Q: The target is a sulfur carrier protein from Actinomycetota: MLEVVLNGEVVTIEAPTSISKLVDELKAPTNGVAVAVNREIVPRSKWDTFFLSDQDAIEVVTIFQGG

The starting nanobody, numbered sequentially along its chain, is: QVQLVESGGGLVQAGGSLRLSCAASGRTSSIIIMGWFRQAPGKEREIVGAIIIVDGFTYYADSVRGRVTISRDYAQNTVYLQMNSLKPEDTAVYYCAANDNLSGNFSAGSRGLLYWGQGTQVTVSS

Here is the predicted structure of the unmutated complex.
Amino acid sequence: MLEVVLNGEVVTIEAPTSISKLVDELKAPTNGVAVAVNREIVPRSKWDTFFLSDQDAIEVVTIFQGG
Amino acid sequence: QVQLVESGGGLVQAGGSLRLSCAASGRTSSIIIMGWFRQAPGKEREIVGAIIIVDGFTYYADSVRGRVTISRDYAQNTVYLQMNSLKPEDTAVYYCAANDNLSGNFSAGSRGLLYWGQGTQVTVSS
Repeated sequence: MLEVVLNGEVVTIEAPTSISKLVDELKAPTNGVAVAVNREIVPRSKWDTFFLSDQDAIEVVTIFQGG
Repeated sequence: QVQLVESGGGLVQAGGSLRLSCAASGRTSSIIIMGWFRQAPGKEREIVGAIIIVDGFTYYADSVRGRVTISRDYAQNTVYLQMNSLKPEDTAVYYCAANDNLSGNFSAGSRGLLYWGQGTQVTVSS
């Protein structure tokens, strides 16, 4: 299990977890989502191979019409 | 810490085209999403569309889908809004907006800390 800071809140996630797996578990839209890890934006093309580490700070930002 | 300056607004006949520009300056390395909102007289500000800066993914509101294109100049921290087939109902003040690592929903417009430009008027005559 990893402890990470997701959008300012500490959460526990399984190890290993890729950014793709995290986004899927958040049920975030498949499009219009940007992810930064430790203040570096990770392009969508890298999400399947970028694995999170303990204490990573993760920011998930969406472009999303509606509520 | 981020300044946004819109340009390119003006008067155009229905069916015409117009390109708006938004130049960002200041601490631009923290910008994740840039986009465009518009506000017609007596109406609430609404999203037109947005782009994720790092990968170029674009989103468009249903009211403009197929008629607008957002693009970026990745070297200049500038985004563009190309508007085609303009209608009188597109008449509004168009605002550029950007966020800077805030979690949340960009399309909500004011939920997080967004930076805003002053706006540029677009008027579409019949």

A: All structures and outcomes here come from prediction, not from measurement.

Q: What does Asn101→Asp + Leu102→Pro do in the nanobody's CDR3?

A: Predicted affinity rises. The starting design has no reliable placement on the target, but this mutant finds one. Pro102 rests against target Ala36, Arg39 and Glu59, while Asp101 grazes Arg39. Proline may stiffen the loop, and an acid complements arginine, though their contributions cannot be separated. This becomes the parent sequence.

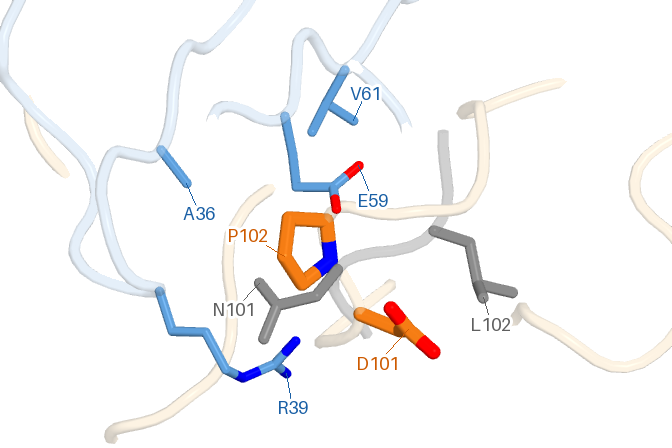
Leu102→Pro and Asn101→Asp near target Ala36, Arg39 and Glu59, with old side chains gray, new ones orange and target residues blue. Only one of the repeated predictions is pictured each time, with dashes for its possible hydrogen bonds; the text follows the consensus of the predictions, so the two can differ.

Q: How does Asp55→Ser + Tyr59→Ser + Phe106→Met fare?

A: Predicted affinity falls sharply, and the placement becomes uncertain. In the parent's CDR2, Asp55 hydrogen-bonds to the backbone of target Arg44 and Tyr59 touches target Ile63. Phe106 in CDR3 also meets Ile63 and forms backbone hydrogen bonds with target Thr62 and Phe64. Removing both aromatic rings plausibly uncovers the hydrophobic Ile63.

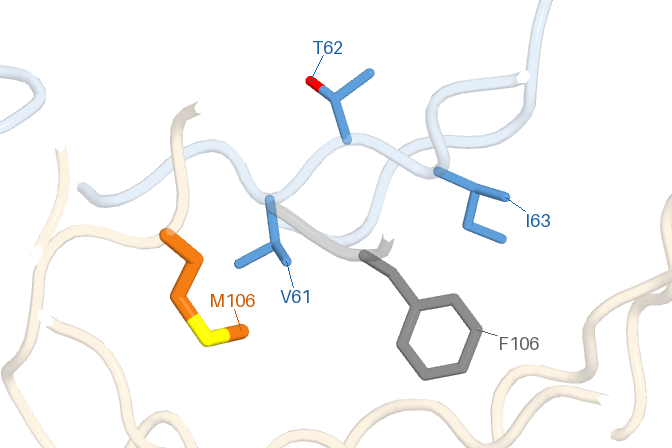
Phe106→Met, overlaid on the parent's pose, beside target Val61, Thr62 and Ile63.

Q: And Asp55→Tyr + Asn105→Leu?

A: The calculation strongly disfavors it and yields no dependable complex. Both original residues hydrogen-bond to the target's backbone, Asp55 at Arg44 and CDR3's Asn105 at Thr62. Leucine's side chain cannot make such a bond, and tyrosine is probably too long to stand in for aspartate.

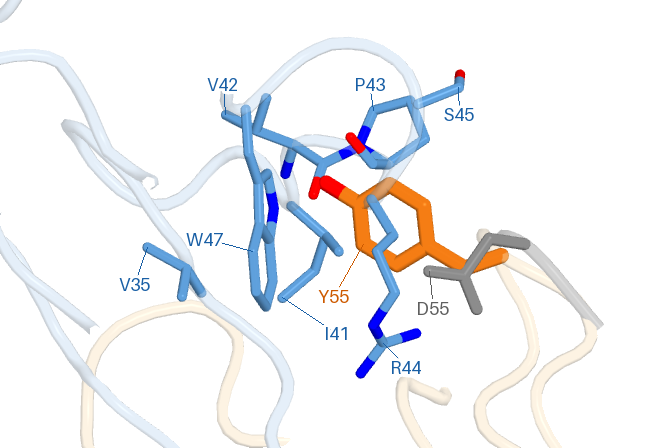
Asp55→Tyr, overlaid on the parent's pose, near target Pro43, Arg44 and Ser45.

Q: What about Asn99→Met alone?

A: Predicted binding is greatly reduced, with no trustworthy docking. Asn99, in CDR3, only brushes target Val61. Methionine would seem a good partner for valine, so the contacts do not explain the loss in this parent.

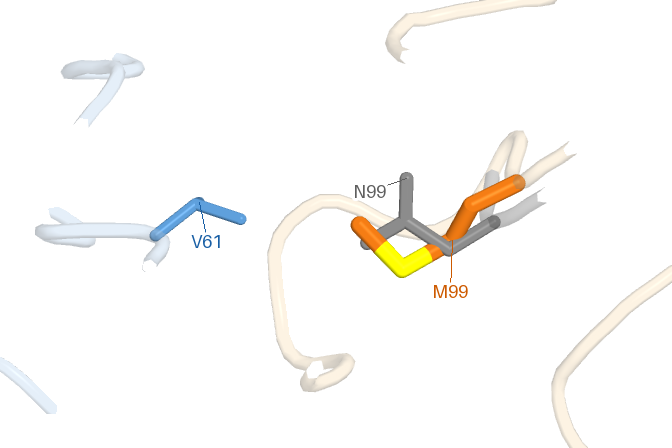
Asn99→Met beside target Val61.

Q: What happens with Leu113→Asp?

A: It underperforms badly in silico, and the pose is no longer well defined. Leu113, late in CDR3, has no consistent contact with the target, so any effect is presumably indirect. A charge replacing a hydrophobic side chain might disturb how the loop folds against the nanobody.

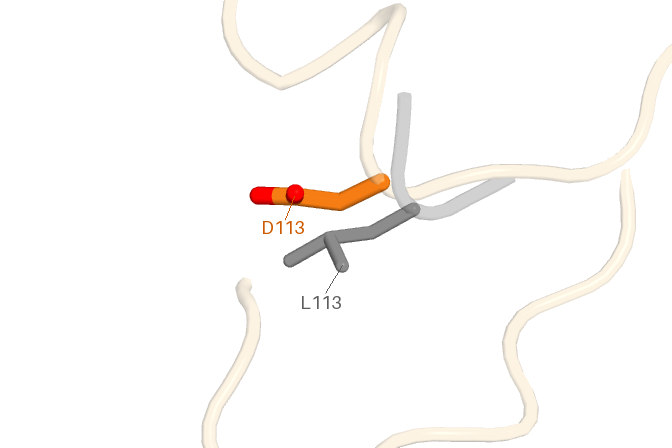
Leu113→Asp, with no target residue near enough to be drawn.

Q: How about Ile33→Phe + Ser103→Tyr?

A: Predicted affinity decreases steeply, leaving no clear binding mode. Ile33 in CDR1 sits against target Ile63, and Ser103 in CDR3 lightly touches target Glu59. Two aromatic rings may be more than these sites can hold, although either mutation could be responsible.

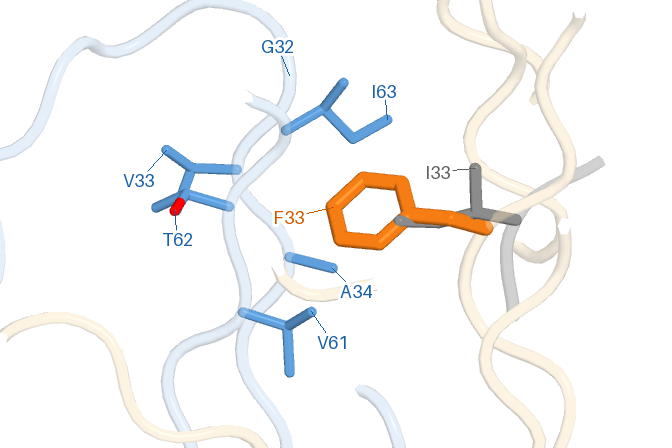
Ile33→Phe near target Ala34, Val61 and Ile63.

Q: What comes of Ile32→Glu + Ile52→Val + Pro102→Ile?

A: It is heavily disfavored by the calculation, which cannot place it reliably. In the parent, CDR1's Ile32 meets target Ile41, CDR2's Ile52 meets target Ala34 and Ile63, and Pro102 lies on target Ala36, Arg39 and Glu59. Putting a charge beside Ile41 and losing proline's rigidity are both plausible costs, whereas the valine is a mild change.

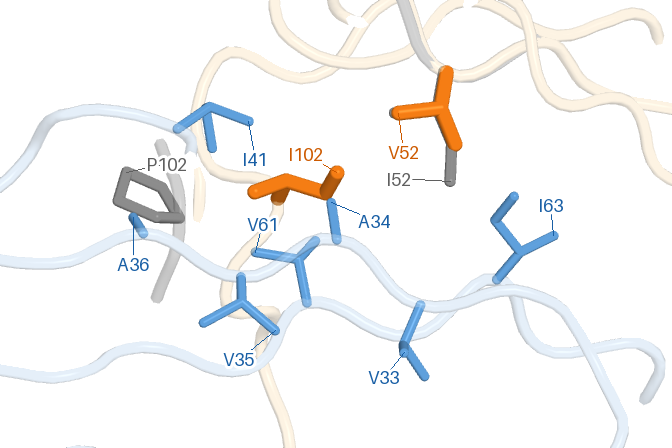
Pro102→Ile and Ile52→Val, overlaid on the parent's pose, near target Ala34, Ala36, Ile41 and Ile63.

Q: And Val54→Tyr + Phe57→Asp + Asp101→Tyr?

A: Predicted affinity falls, and the docking is uncertain. In CDR2, the parent's Val54 nestles against target Ile41 and Pro43, and Phe57 lies against target Arg44. The mutant enlarges the first, strips the ring from the second and removes the acid near target Arg39. Any of these could matter.

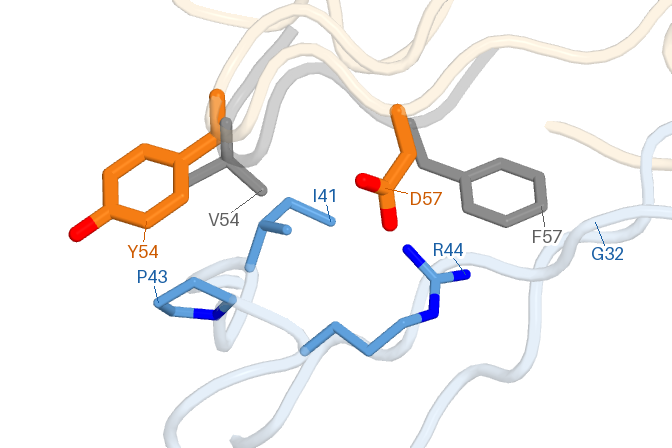
Val54→Tyr and Phe57→Asp, overlaid on the parent's pose, near target Ile41, Pro43 and Arg44.

Q: What does Asp55→Asn + Asn105→Gly do?

A: Predicted binding is much reduced, with no convincing pose. Asparagine keeps Asp55's shape but loses its charge, which may weaken the hydrogen bond to the target's backbone at Arg44. Glycine removes the side chain that meets target Thr62 and may also loosen CDR3.

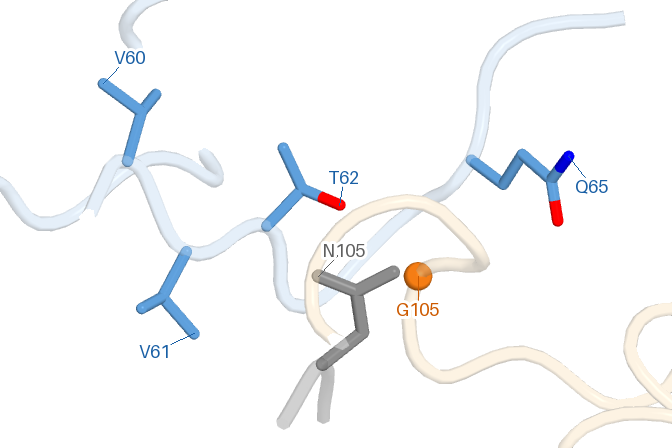
Asn105→Gly near target Val61 and Thr62.

Q: How does Gly56→Asp + Asn99→Met + Asn105→Ser compare?

A: It outperforms the parent by a wide margin in silico and becomes the new parent sequence. Met99 presses against target Val61, which asparagine only brushed. Ser105 hydrogen-bonds to target Thr62, where Asn105 bonded to the backbone, and also reaches target Phe64. Position 56 in CDR2 stays out of steady contact.

Elsewhere, the nanobody's Tyr59 gains target Gly32, while its Ile33 and Ile52 ease away from target Ile63. Since Asn99→Met alone does badly, its value appears to depend on one or both accompanying mutations.

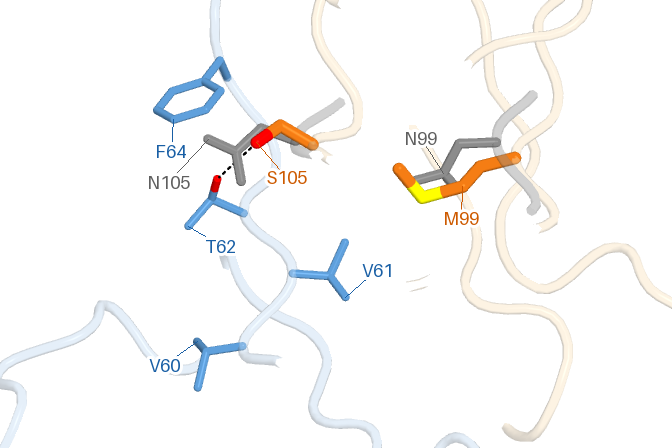
Asn105→Ser and Asn99→Met near target Val61, Thr62 and Phe64.

Q: What about Ile52→Val by itself?

A: Predicted affinity increases, and the mutation is carried into the parent sequence. Ile52 makes only glancing contacts with target Ala34, Ile41, Arg44 and Ile63, and valine retains just the first two. Trimming one carbon may let neighbors settle closer, and indeed the nanobody's Ile33 lies against Ile63 again. This suggests the valine was not the problem when combined with Ile32→Glu + Pro102→Ile, though that parent was different.

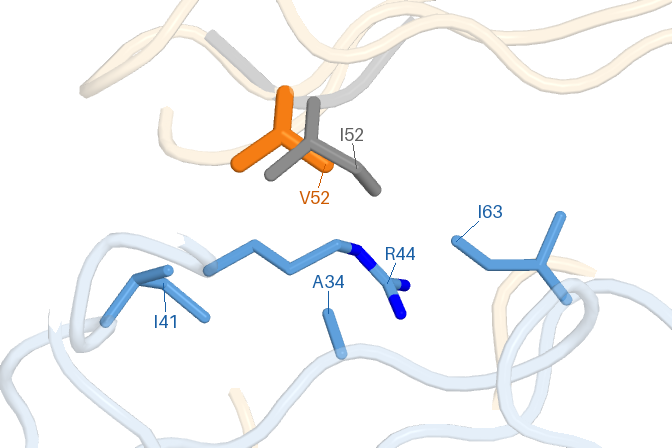
Ile52→Val near target Ala34, Ile41, Arg44 and Ile63.

Q: What follows from Ile33→Leu + Tyr59→Trp + Ser103→Asp?

A: Predicted affinity drops a long way, and the complex is poorly defined. The parent's Tyr59 now contacts target Asn31, Gly32, Val33, Ile63 and Phe64, and hydrogen-bonds to Arg44 and the Val33 backbone. Tryptophan is larger and lacks the hydroxyl. Leu33 also changes the shape offered to target Ile63, and Asp103 may bring like charges together near target Glu59.

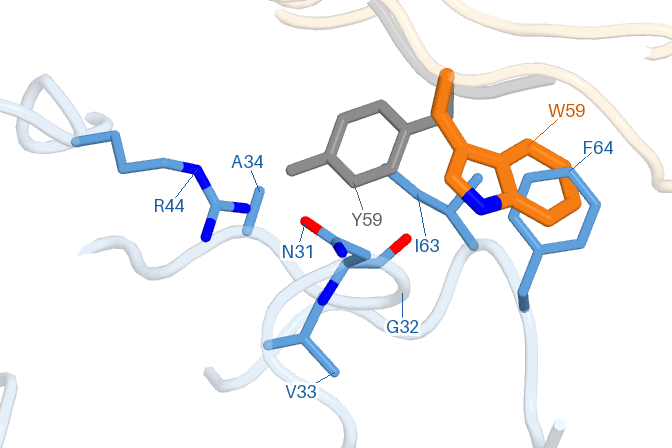
Tyr59→Trp, overlaid on the parent's pose, near target Val33, Arg44, Ile63 and Phe64.

Q: And Ile33→Met + Val54→Thr + Tyr59→Leu?

A: This mutant underperforms severely in silico and has no credible placement. Leucine offers neither Tyr59's flat ring nor its hydroxyl. Threonine puts a polar group where Val54 meets target Ile41 and Pro43, and methionine is more flexible than the Ile33 that touches target Ile63. The blame may be shared.

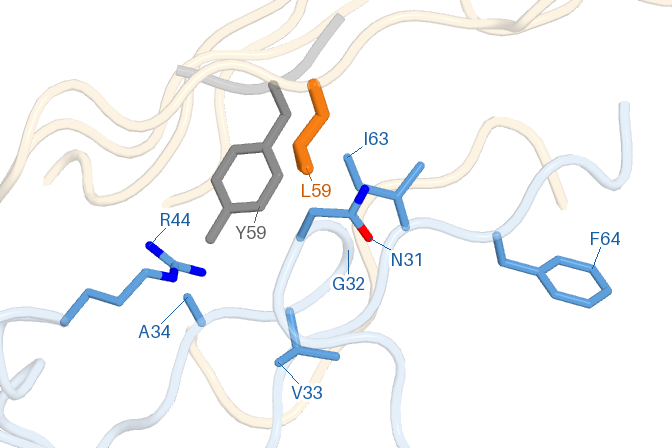
Tyr59→Leu near target Gly32, Val33, Arg44 and Ile63.

Q: How does Tyr59→Met + Pro102→Asn do?

A: The calculation disfavors it strongly and settles on no reliable pose. Methionine cannot reproduce tyrosine's hydrogen bonds to target Val33 and Arg44, and asparagine lacks the rigid ring that fits against target Ala36, Arg39 and Glu59. Two separate anchors are probably weakened at once.

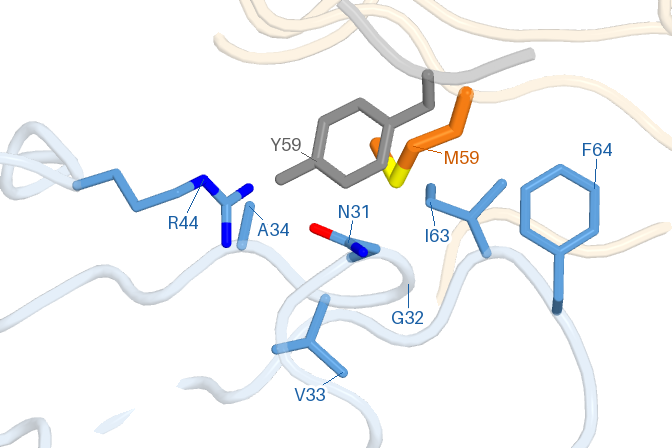
Tyr59→Met near target Val33, Arg44, Ile63 and Phe64.

Q: What about Val54→Ile + Phe57→Glu?

A: Predicted binding is reduced, although both positions keep their partners. Ile54 still touches target Ile41 and Pro43, and Glu57 still touches target Arg44, but without a salt bridge. The contacts alone do not explain the decline. An aromatic face may suit this arginine better than an acid does, or isoleucine may be too bulky.

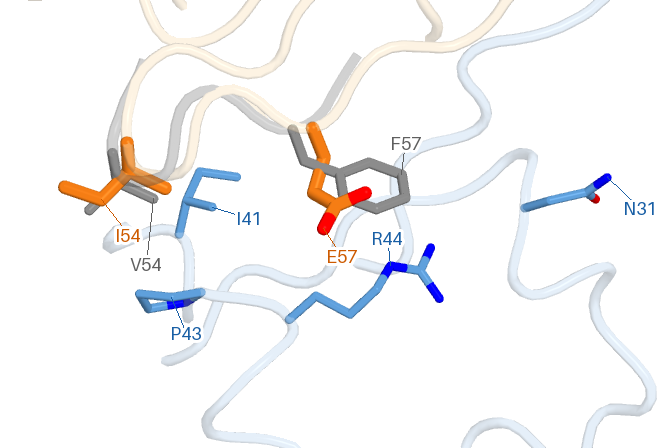
Val54→Ile and Phe57→Glu near target Ile41, Pro43 and Arg44.

Q: What does Ile33→Arg do?

A: Predicted affinity falls drastically, and the docking becomes unreliable. This single mutation swaps the hydrophobic partner of target Ile63 for a long, charged side chain that is probably costly to bury. Mutants carrying phenylalanine, leucine or methionine here also do poorly, consistent with a need for isoleucine's shape, but only arginine is tested alone.

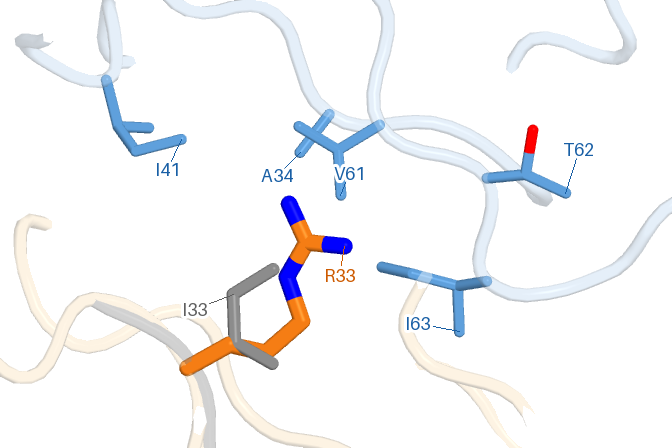
Ile33→Arg, overlaid on the parent's pose, near target Ala34, Val61 and Ile63.

Q: And Tyr59→Asn + Ser103→Val + Phe106→Tyr?

A: Predicted affinity decreases greatly, and the nanobody adopts a different pose. Asn59 hydrogen-bonds to target Thr30 and touches Asn31, in place of tyrosine's broad network. Tyr106 lies against target Ala36, Glu59 and Val61, whereas Phe106 met Ile63 and paired with the Thr62 backbone. Position 103 loses its faint touch on target Glu59. The new contacts apparently do not make up for the old.

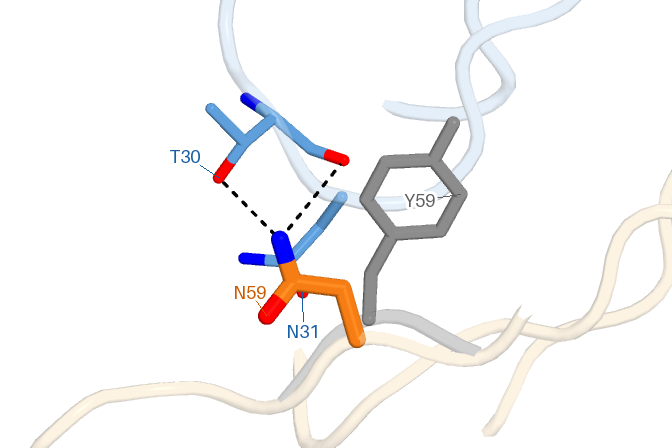
Tyr59→Asn near target Thr30 and Asn31, with the parent overlaid on the mutant's pose.

Q: How does Ala50→Leu + Phe57→Gln fare?

A: Predicted binding is far weaker, with no clear placement. Ala50 in CDR2 just reaches target Ile63, so leucine might crowd that spot. Glutamine removes the ring lying against target Arg44, and every mutant that gives up that ring does worse, though always alongside other mutations.

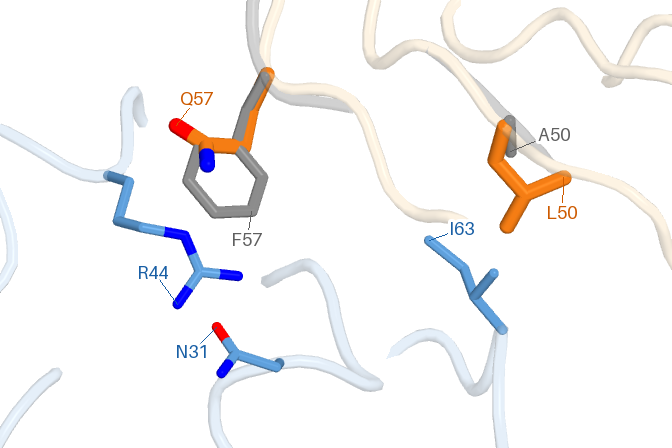
Phe57→Gln and Ala50→Leu, overlaid on the parent's pose, near target Asn31, Arg44 and Ile63.

Q: Which design is best overall?

A: It is the one carrying Ile52→Val + Gly56→Asp + Asn99→Met + Asn101→Asp + Leu102→Pro + Asn105→Ser. Its predicted affinity is far above that of the start, and the modelled interface is moderately confident.

Its sequence is: QVQLVESGGGLVQAGGSLRLSCAASGRTSSIIIMGWFRQAPGKEREIVGAIVIVDDFTYYADSVRGRVTISRDYAQNTVYLQMNSLKPEDTAVYYCAAMDDPSGSFSAGSRGLLYWGQGTQVTVSS

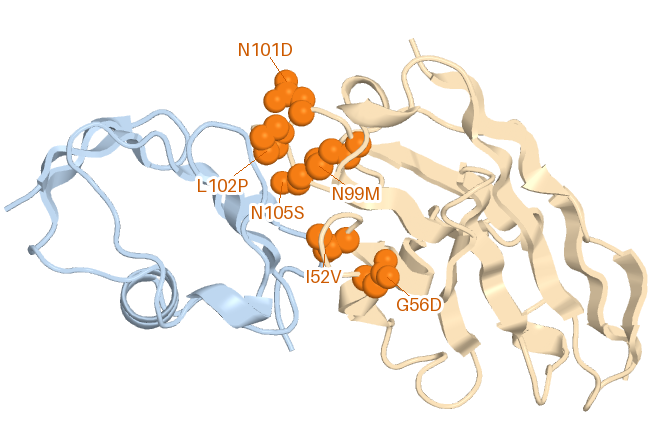
The whole final complex, with the target pale blue, the nanobody pale orange and side chains that differ from the start as orange spheres.

Q: What does this target want from a binder?

A: The predictions favor hydrophobic cover for the target's exposed nonpolar residues. The nanobody's Ile33, Tyr59 and Phe106 surround target Ile63, its Ile32 and Val54 meet target Ile41, and its Met99 covers target Val61. Framework residues Ile47 and Ala61 join Tyr59 against target Phe64.

They also favor well-placed polar groups. Tyr59 hydrogen-bonds to target Val33 and Arg44, and Asp55 to the Arg44 backbone, while Phe57 offers that arginine an aromatic ring. Phe106 pairs backbone to backbone with the target's strand at Thr62. Asp101 forms a salt bridge with target Arg39, next to the compact, rigid Pro102. Valine is preferred to isoleucine at nanobody position 52, and Met99 is favored only in the company of Asp56 and Ser105.

The predictions argue against a charge at nanobody position 33 or 113. Less decisively, because the mutations come in groups, they argue against replacing Asp55, Phe57, Tyr59, Pro102 or Phe106, or adding bulk at positions 50, 54 and 103.